# An Antibody Against an HNH Endonuclease, One Step at a Time

A tryptophan sits in a loop of our target, an HNH endonuclease from Bacteroidales, with acidic residues just after it. The binder is an antibody Fv. Every structure and outcome here is a computer prediction, not a measurement.

Target sequence: MAYFIKNLQEGSRPAPIGYSSWIDYWERKTGRNAPKCHKTGCYEFATDGAHVQLEYGWDEWYIVPLCHKCNMQRGQSFVVEGPLVPVNPNNSIRW

Starting design: VH: EVKLVESEGGLVQPGSSMKFSCTASGFDFEDYSMAWVRQVPGKGLEWVANIKIFGGRTDYLDSLKSRFIISRDNAKNILYLQMSSLKSEDTATYYCARVFPAPAMDYWGQGTTLTVSS VL: DIVMTQSQKFMSTSVGDRVSVTCKASQNIDGYLAWYQQKPGQSPKALIYSASFRYSGVPDRFTGSGSGTDFTLTINNVQSEDLAYFCQQHYGNTITFGGGTKLEIK

Numbering is sequential along each chain. Initially, the heavy chain surrounds that tryptophan, target Trp58, while the light chain covers target Tyr56 and the N-terminus. Each step is compared with the working design, the best so far.

## Step 1: Heavy-chain P103V

Problem: Pro103 in CDR-H3 rests against target Gly57 and Trp58. Is predicted binding diminished in the P103V variant?

Solution: No, it is enhanced, and P103V joins the working design. Valine keeps both neighbors. Heavy-chain Pro101 reaches target Met1, while heavy-chain Ala102 loses its hold on target Trp58 and Tyr62. Removing proline's ring may let the loop settle differently.

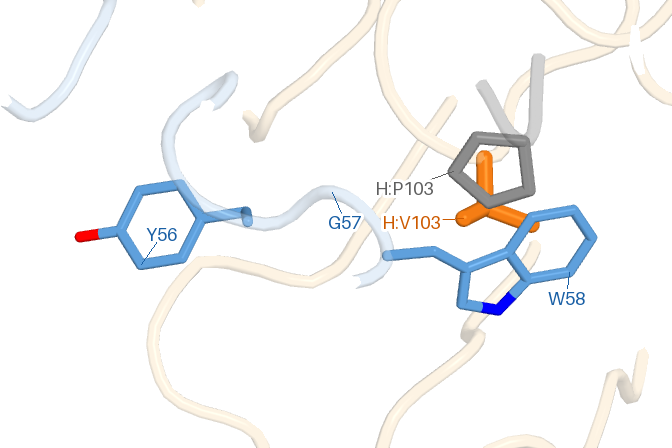
Heavy-chain P103V beside target Tyr56, Gly57 and Trp58, with the old side chain gray, the new one orange and the target blue. These views use one predicted model apiece and draw its polar contacts as dashes; some don't hold up in repeat predictions, and the text doesn't count them.

## Step 2: Heavy-chain S33E and I53V

Problem: Ser33 in CDR-H1 touches target Trp58 and hydrogen-bonds to target Glu60, which Ile53 in CDR-H2 also contacts. Would this pair be worth keeping?

Solution: No, predicted binding declines sharply, so both are dropped. Val53 still meets Glu60, but Glu33 puts a negative charge beside it. Repulsion is a likely culprit, though neither replacement is tested alone.

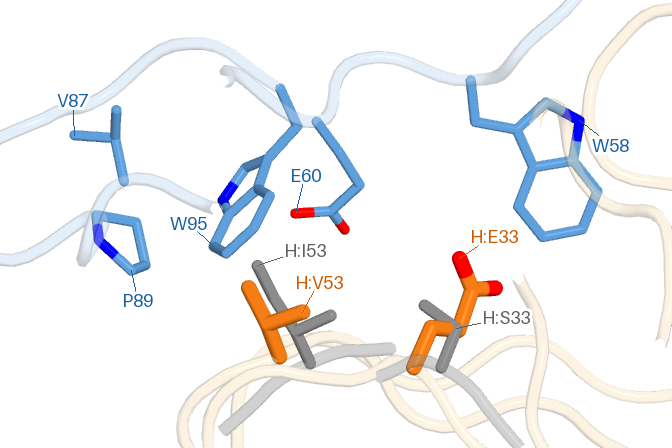
Heavy-chain S33E and I53V with target Trp58, Glu60, Val87, Pro89 and Trp95.

## Step 3: Heavy-chain G55Y

Problem: Gly55 in CDR-H2 has no lasting target contact. Say whether G55Y raises predicted binding.

Solution: It doesn't; the prediction is flat, and glycine stays. The tyrosine finds no stable partner either.

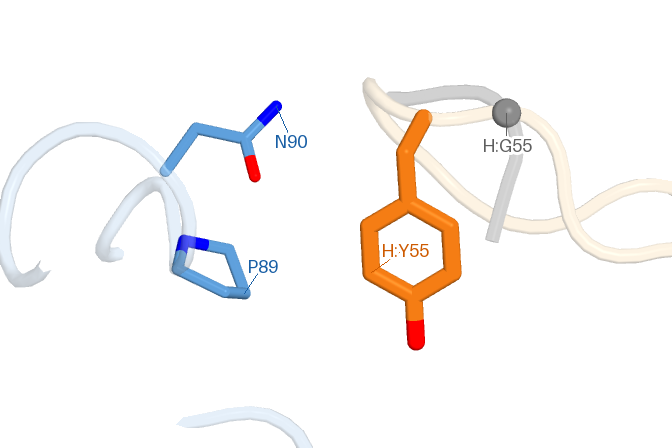
Heavy-chain G55Y with target Pro89 and Asn90.

## Step 4: Light-chain Y55D

Problem: Tyr55 in CDR-L2 lies against target Met1. Is Y55D a gain or a loss for modelled binding?

Solution: Seemingly a gain, and it is carried forward. Aspartate only grazes Met1, and heavy-chain Pro101 loses that residue too. The contacts don't explain the improvement.

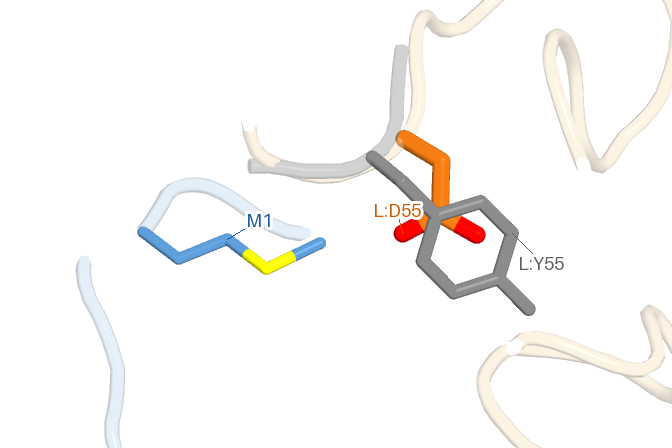
Light-chain Y55D with target Met1.

## Step 5: Heavy-chain F54G

Problem: Phe54 in CDR-H2 covers target Pro86 through Pro89. Is F54G predicted to strengthen or weaken binding?

Solution: Neither, so phenylalanine stays. Gly54 forms a backbone hydrogen bond with target Asn90. Heavy-chain Glu30 gains hydrogen bonds to target Asn88 and Asn91, and heavy-chain Asp31 pairs with target Lys29. These polar contacts may offset the missing ring.

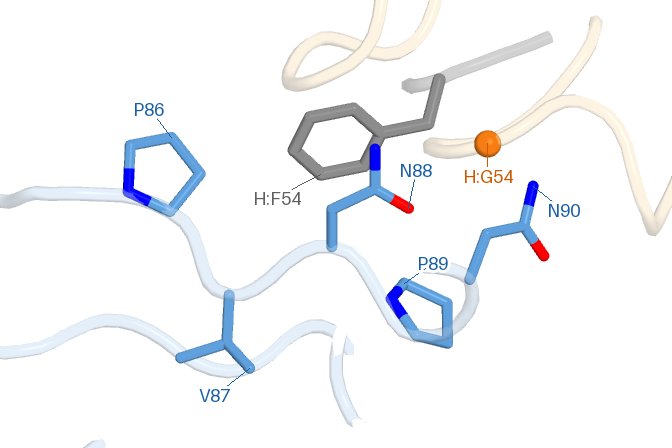
Heavy-chain F54G with target Pro86 through Asn90.

## Step 6: Heavy-chain R57E

Problem: Arg57 in CDR-H2 forms a salt bridge with target Asp59. Is predicted binding diminished by R57E?

Solution: No, it is essentially unchanged, and arginine remains. Glutamate makes no lasting contact, suggesting that the bridge contributes little.

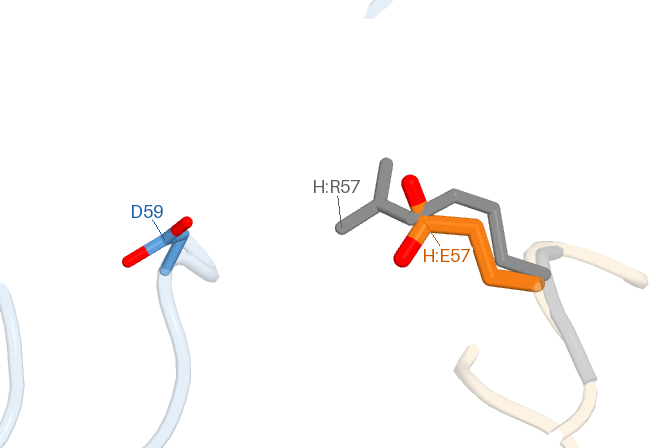
Heavy-chain R57E with target Asp59.

## Step 7: Light-chain D30S

Problem: Asp30 in CDR-L1 leans on target Tyr56. Would D30S be worth keeping?

Solution: Not especially; computed binding barely changes, so aspartate stays. Serine just brushes Tyr56, and heavy-chain Arg57 loses its bridge to target Asp59. Neither contact appears essential.

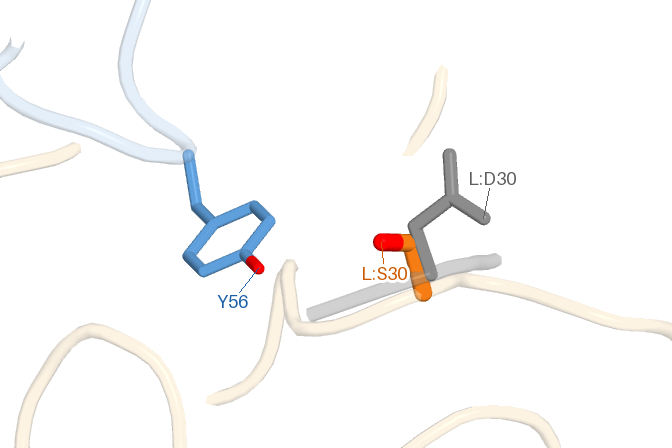
Light-chain D30S with target Tyr56.

## Step 8: Heavy-chain K52E and A102Y

Problem: Lys52 in CDR-H2 lies against target Trp58, and Ala102 in CDR-H3 skims target Leu54 through Gly57. Say whether this pair raises predicted binding.

Solution: It doesn't; it lowers it greatly, and both are discarded. The complex cannot be modelled reliably, so explanations are tentative. Glutamate could repel target Asp59 and Glu60, or tyrosine could crowd the loop.

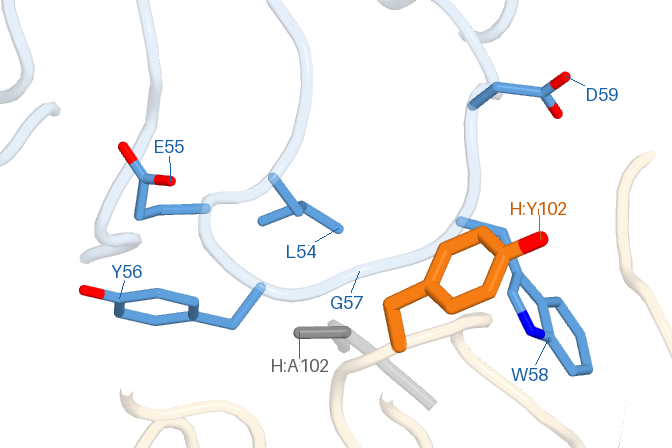
Heavy-chain A102Y, laid onto the earlier design's pose, with target Leu54 through Asp59.

## Step 9: Heavy-chain V103L and light-chain F53V

Problem: Heavy-chain Val103 contacts target Gly57 and Trp58, while light-chain Phe53 in CDR-L2 meets target Phe4. Is this pair a gain or a loss for modelled binding?

Solution: Seemingly a large loss, and neither is kept. Leu103 retains both contacts, but Val53 loses touch with the target. Valine may be too short, or leucine too bulky; the pairing leaves this open.

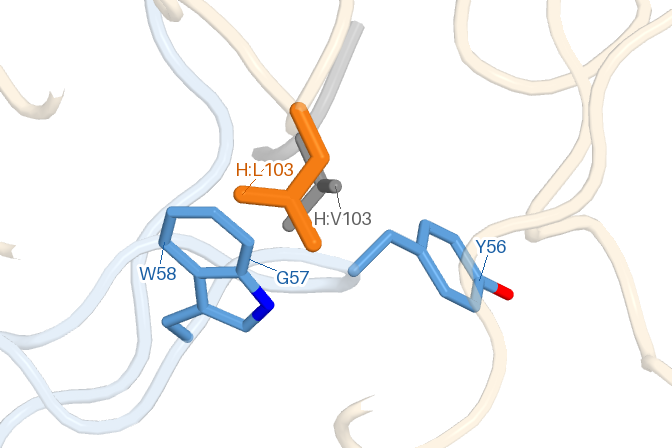
Heavy-chain V103L with target Tyr56, Gly57 and Trp58.

## Step 10: Heavy-chain K52R and F100N

Problem: Lys52 touches target Trp58, and Phe100 in CDR-H3 sits against target Tyr3, Leu54 and Tyr62. Is this pair predicted to strengthen or weaken binding?

Solution: It is predicted to strengthen it, and both enter the working design. Arg52 stays on Trp58, while Asn100 has no stable contact. Heavy-chain Pro101 picks up Tyr62, Ile53 reaches target Pro86, and Asp31 pairs with target Lys29. Heavy-chain Ser33 and Arg57 lose their polar links to target Glu60 and Asp59, respectively.

Arginine's flat, charged tip may suit the tryptophan ring, or the loops may fit better without phenylalanine. Neither replacement can take sole credit.

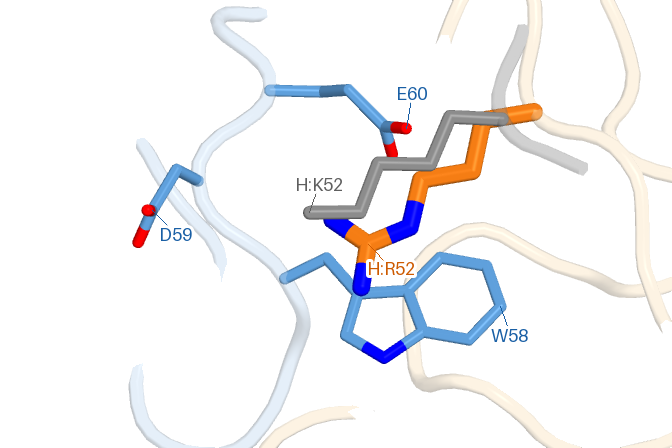
Heavy-chain K52R with target Trp58, Asp59 and Glu60.

## Step 11: Light-chain F53M

Problem: Phe53 now contacts target Ala2, Phe4 and Val79. Is predicted binding diminished by F53M?

Solution: No, it holds about level, and phenylalanine stays. Methionine keeps Ala2 and Val79, so a long nonpolar side chain seems sufficient on these strands.

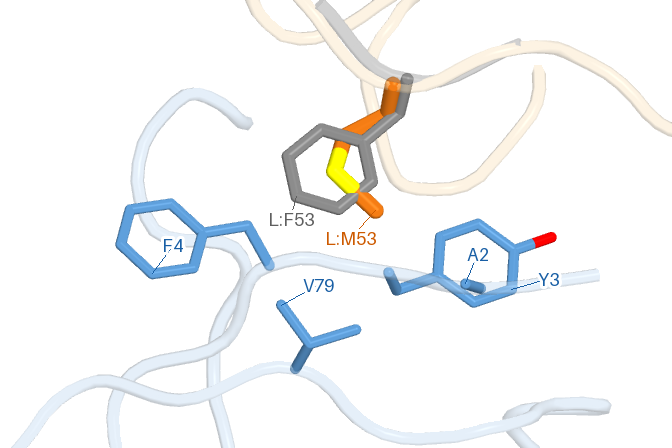
Light-chain F53M with target Ala2, Tyr3, Phe4 and Val79.

## Step 12: Heavy-chain S33K and I53N

Problem: Ser33 now only grazes target Trp58 and Glu60, while Ile53 rests on target Glu60 and Pro86. Would this pair be worth keeping?

Solution: Not especially; predicted binding hardly moves, and neither is adopted. Lys33 contacts Trp58, hydrogen-bonds to target Tyr62 and, like heavy-chain Arg52, forms a salt bridge with Glu60. However, Asn53 scarcely reaches its neighbors, and heavy-chain Val99 leaves Trp58. Better charge pairing may be cancelled by poorer packing.

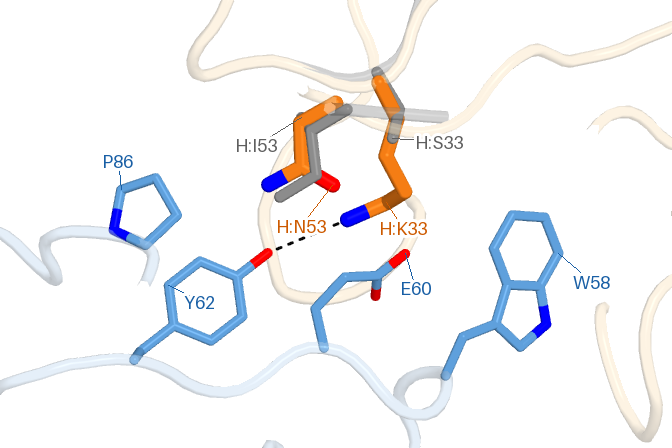
Heavy-chain S33K and I53N with target Trp58, Glu60, Tyr62 and Pro86.

## Step 13: Light-chain S56T

Problem: Ser56 in CDR-L2 touches target Met1. Say whether S56T raises predicted binding.

Solution: It doesn't; the prediction is flat, and serine remains. Threonine only brushes Met1, so its extra methyl apparently adds nothing.

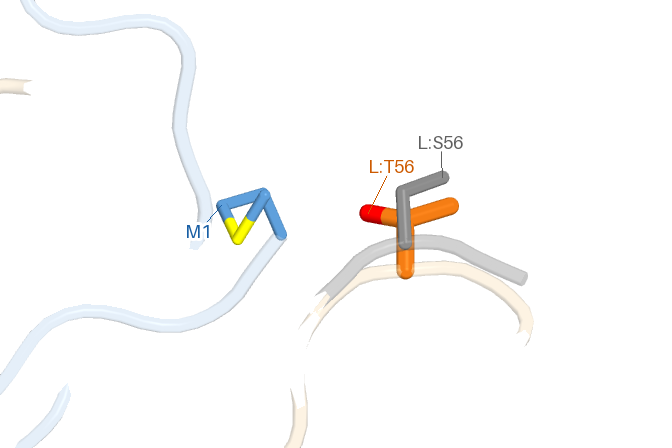
Light-chain S56T with target Met1.

## Step 14: Light-chain G92K

Problem: Gly92 in CDR-L3 makes glancing contact with target Trp58. Is G92K a gain or a loss for modelled binding?

Solution: Seemingly a wash, so glycine stays. Lysine's contact is just as faint, and it gains no acidic partner.

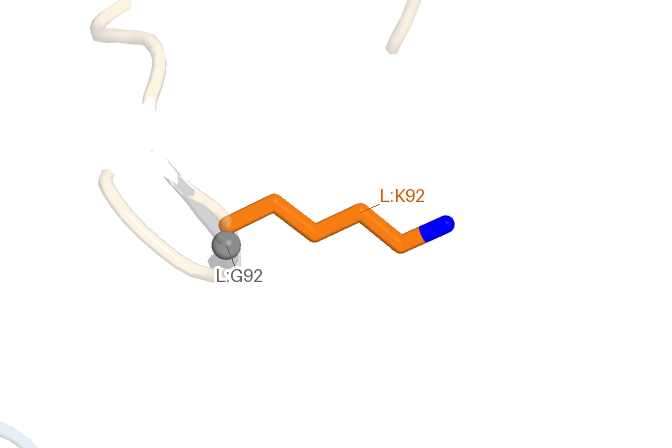
Light-chain G92K, with no target residue close enough to draw.

## Step 15: Light-chain G92L

Problem: Gly92 still sits at the fringe of target Trp58. Is G92L predicted to strengthen or weaken binding?

Solution: Neither, and glycine is retained. Leucine makes no lasting contact; like lysine, it probably sits too far out to matter.

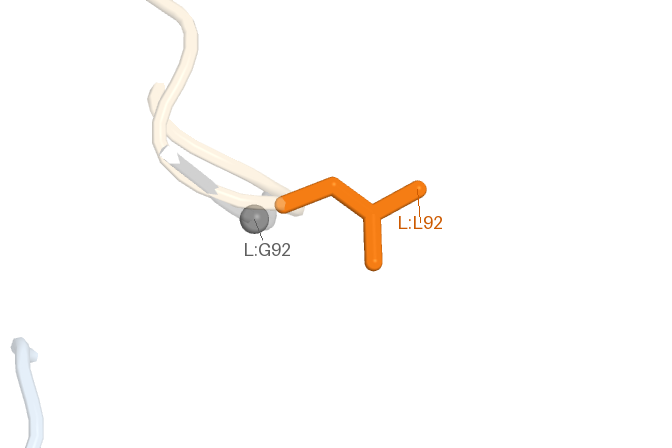
Light-chain G92L, with no target residue near enough to show.

## The resulting design

The best design comes from step 10 and carries heavy-chain K52R, F100N and P103V with light-chain Y55D. Its predicted binding is far better than the starting design's, and its interface is modelled with confidence.

Final design: VH: EVKLVESEGGLVQPGSSMKFSCTASGFDFEDYSMAWVRQVPGKGLEWVANIRIFGGRTDYLDSLKSRFIISRDNAKNILYLQMSSLKSEDTATYYCARVNPAVAMDYWGQGTTLTVSS VL: DIVMTQSQKFMSTSVGDRVSVTCKASQNIDGYLAWYQQKPGQSPKALIYSASFRDSGVPDRFTGSGSGTDFTLTINNVQSEDLAYFCQQHYGNTITFGGGTKLEIK

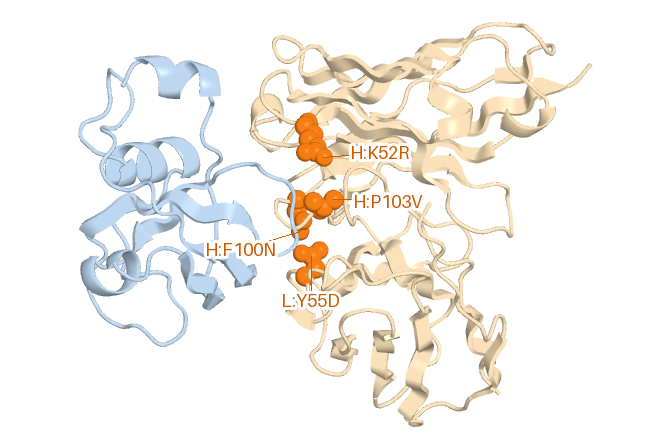
The final complex, with the target pale blue, the binder pale orange and changed side chains as orange spheres.

## What this target wants

The predictions favor a close fit around target Trp58, supplied by heavy-chain Asn50, Arg52, Val99 and Val103. Valine outperforms proline at 103, and the best design pairs a positive residue at 52 with asparagine at 100. Heavy-chain Pro101 provides a compact nonpolar contact with target Tyr3, Leu54, Tyr62 and Leu84. Heavy-chain Asp31 complements target Lys29, while Ile53 and Phe54 cover target Pro86, although Phe54 appears replaceable.

On the light chain, Tyr32 and His90 hold target Tyr56, and Tyr49 meets the N-terminus, though none of these is varied here. The predictions favor aspartate over tyrosine at light-chain 55 and accept phenylalanine or methionine at 53. Enlarging heavy-chain Gly55 or light-chain Gly92 brings no computed benefit.

The predictions argue against glutamate at heavy-chain 33 or 52, near the target's acidic loop, against larger residues at heavy-chain 102 or 103, and against a short one at light-chain 53. Each warning comes from paired replacements, so individual blame remains uncertain.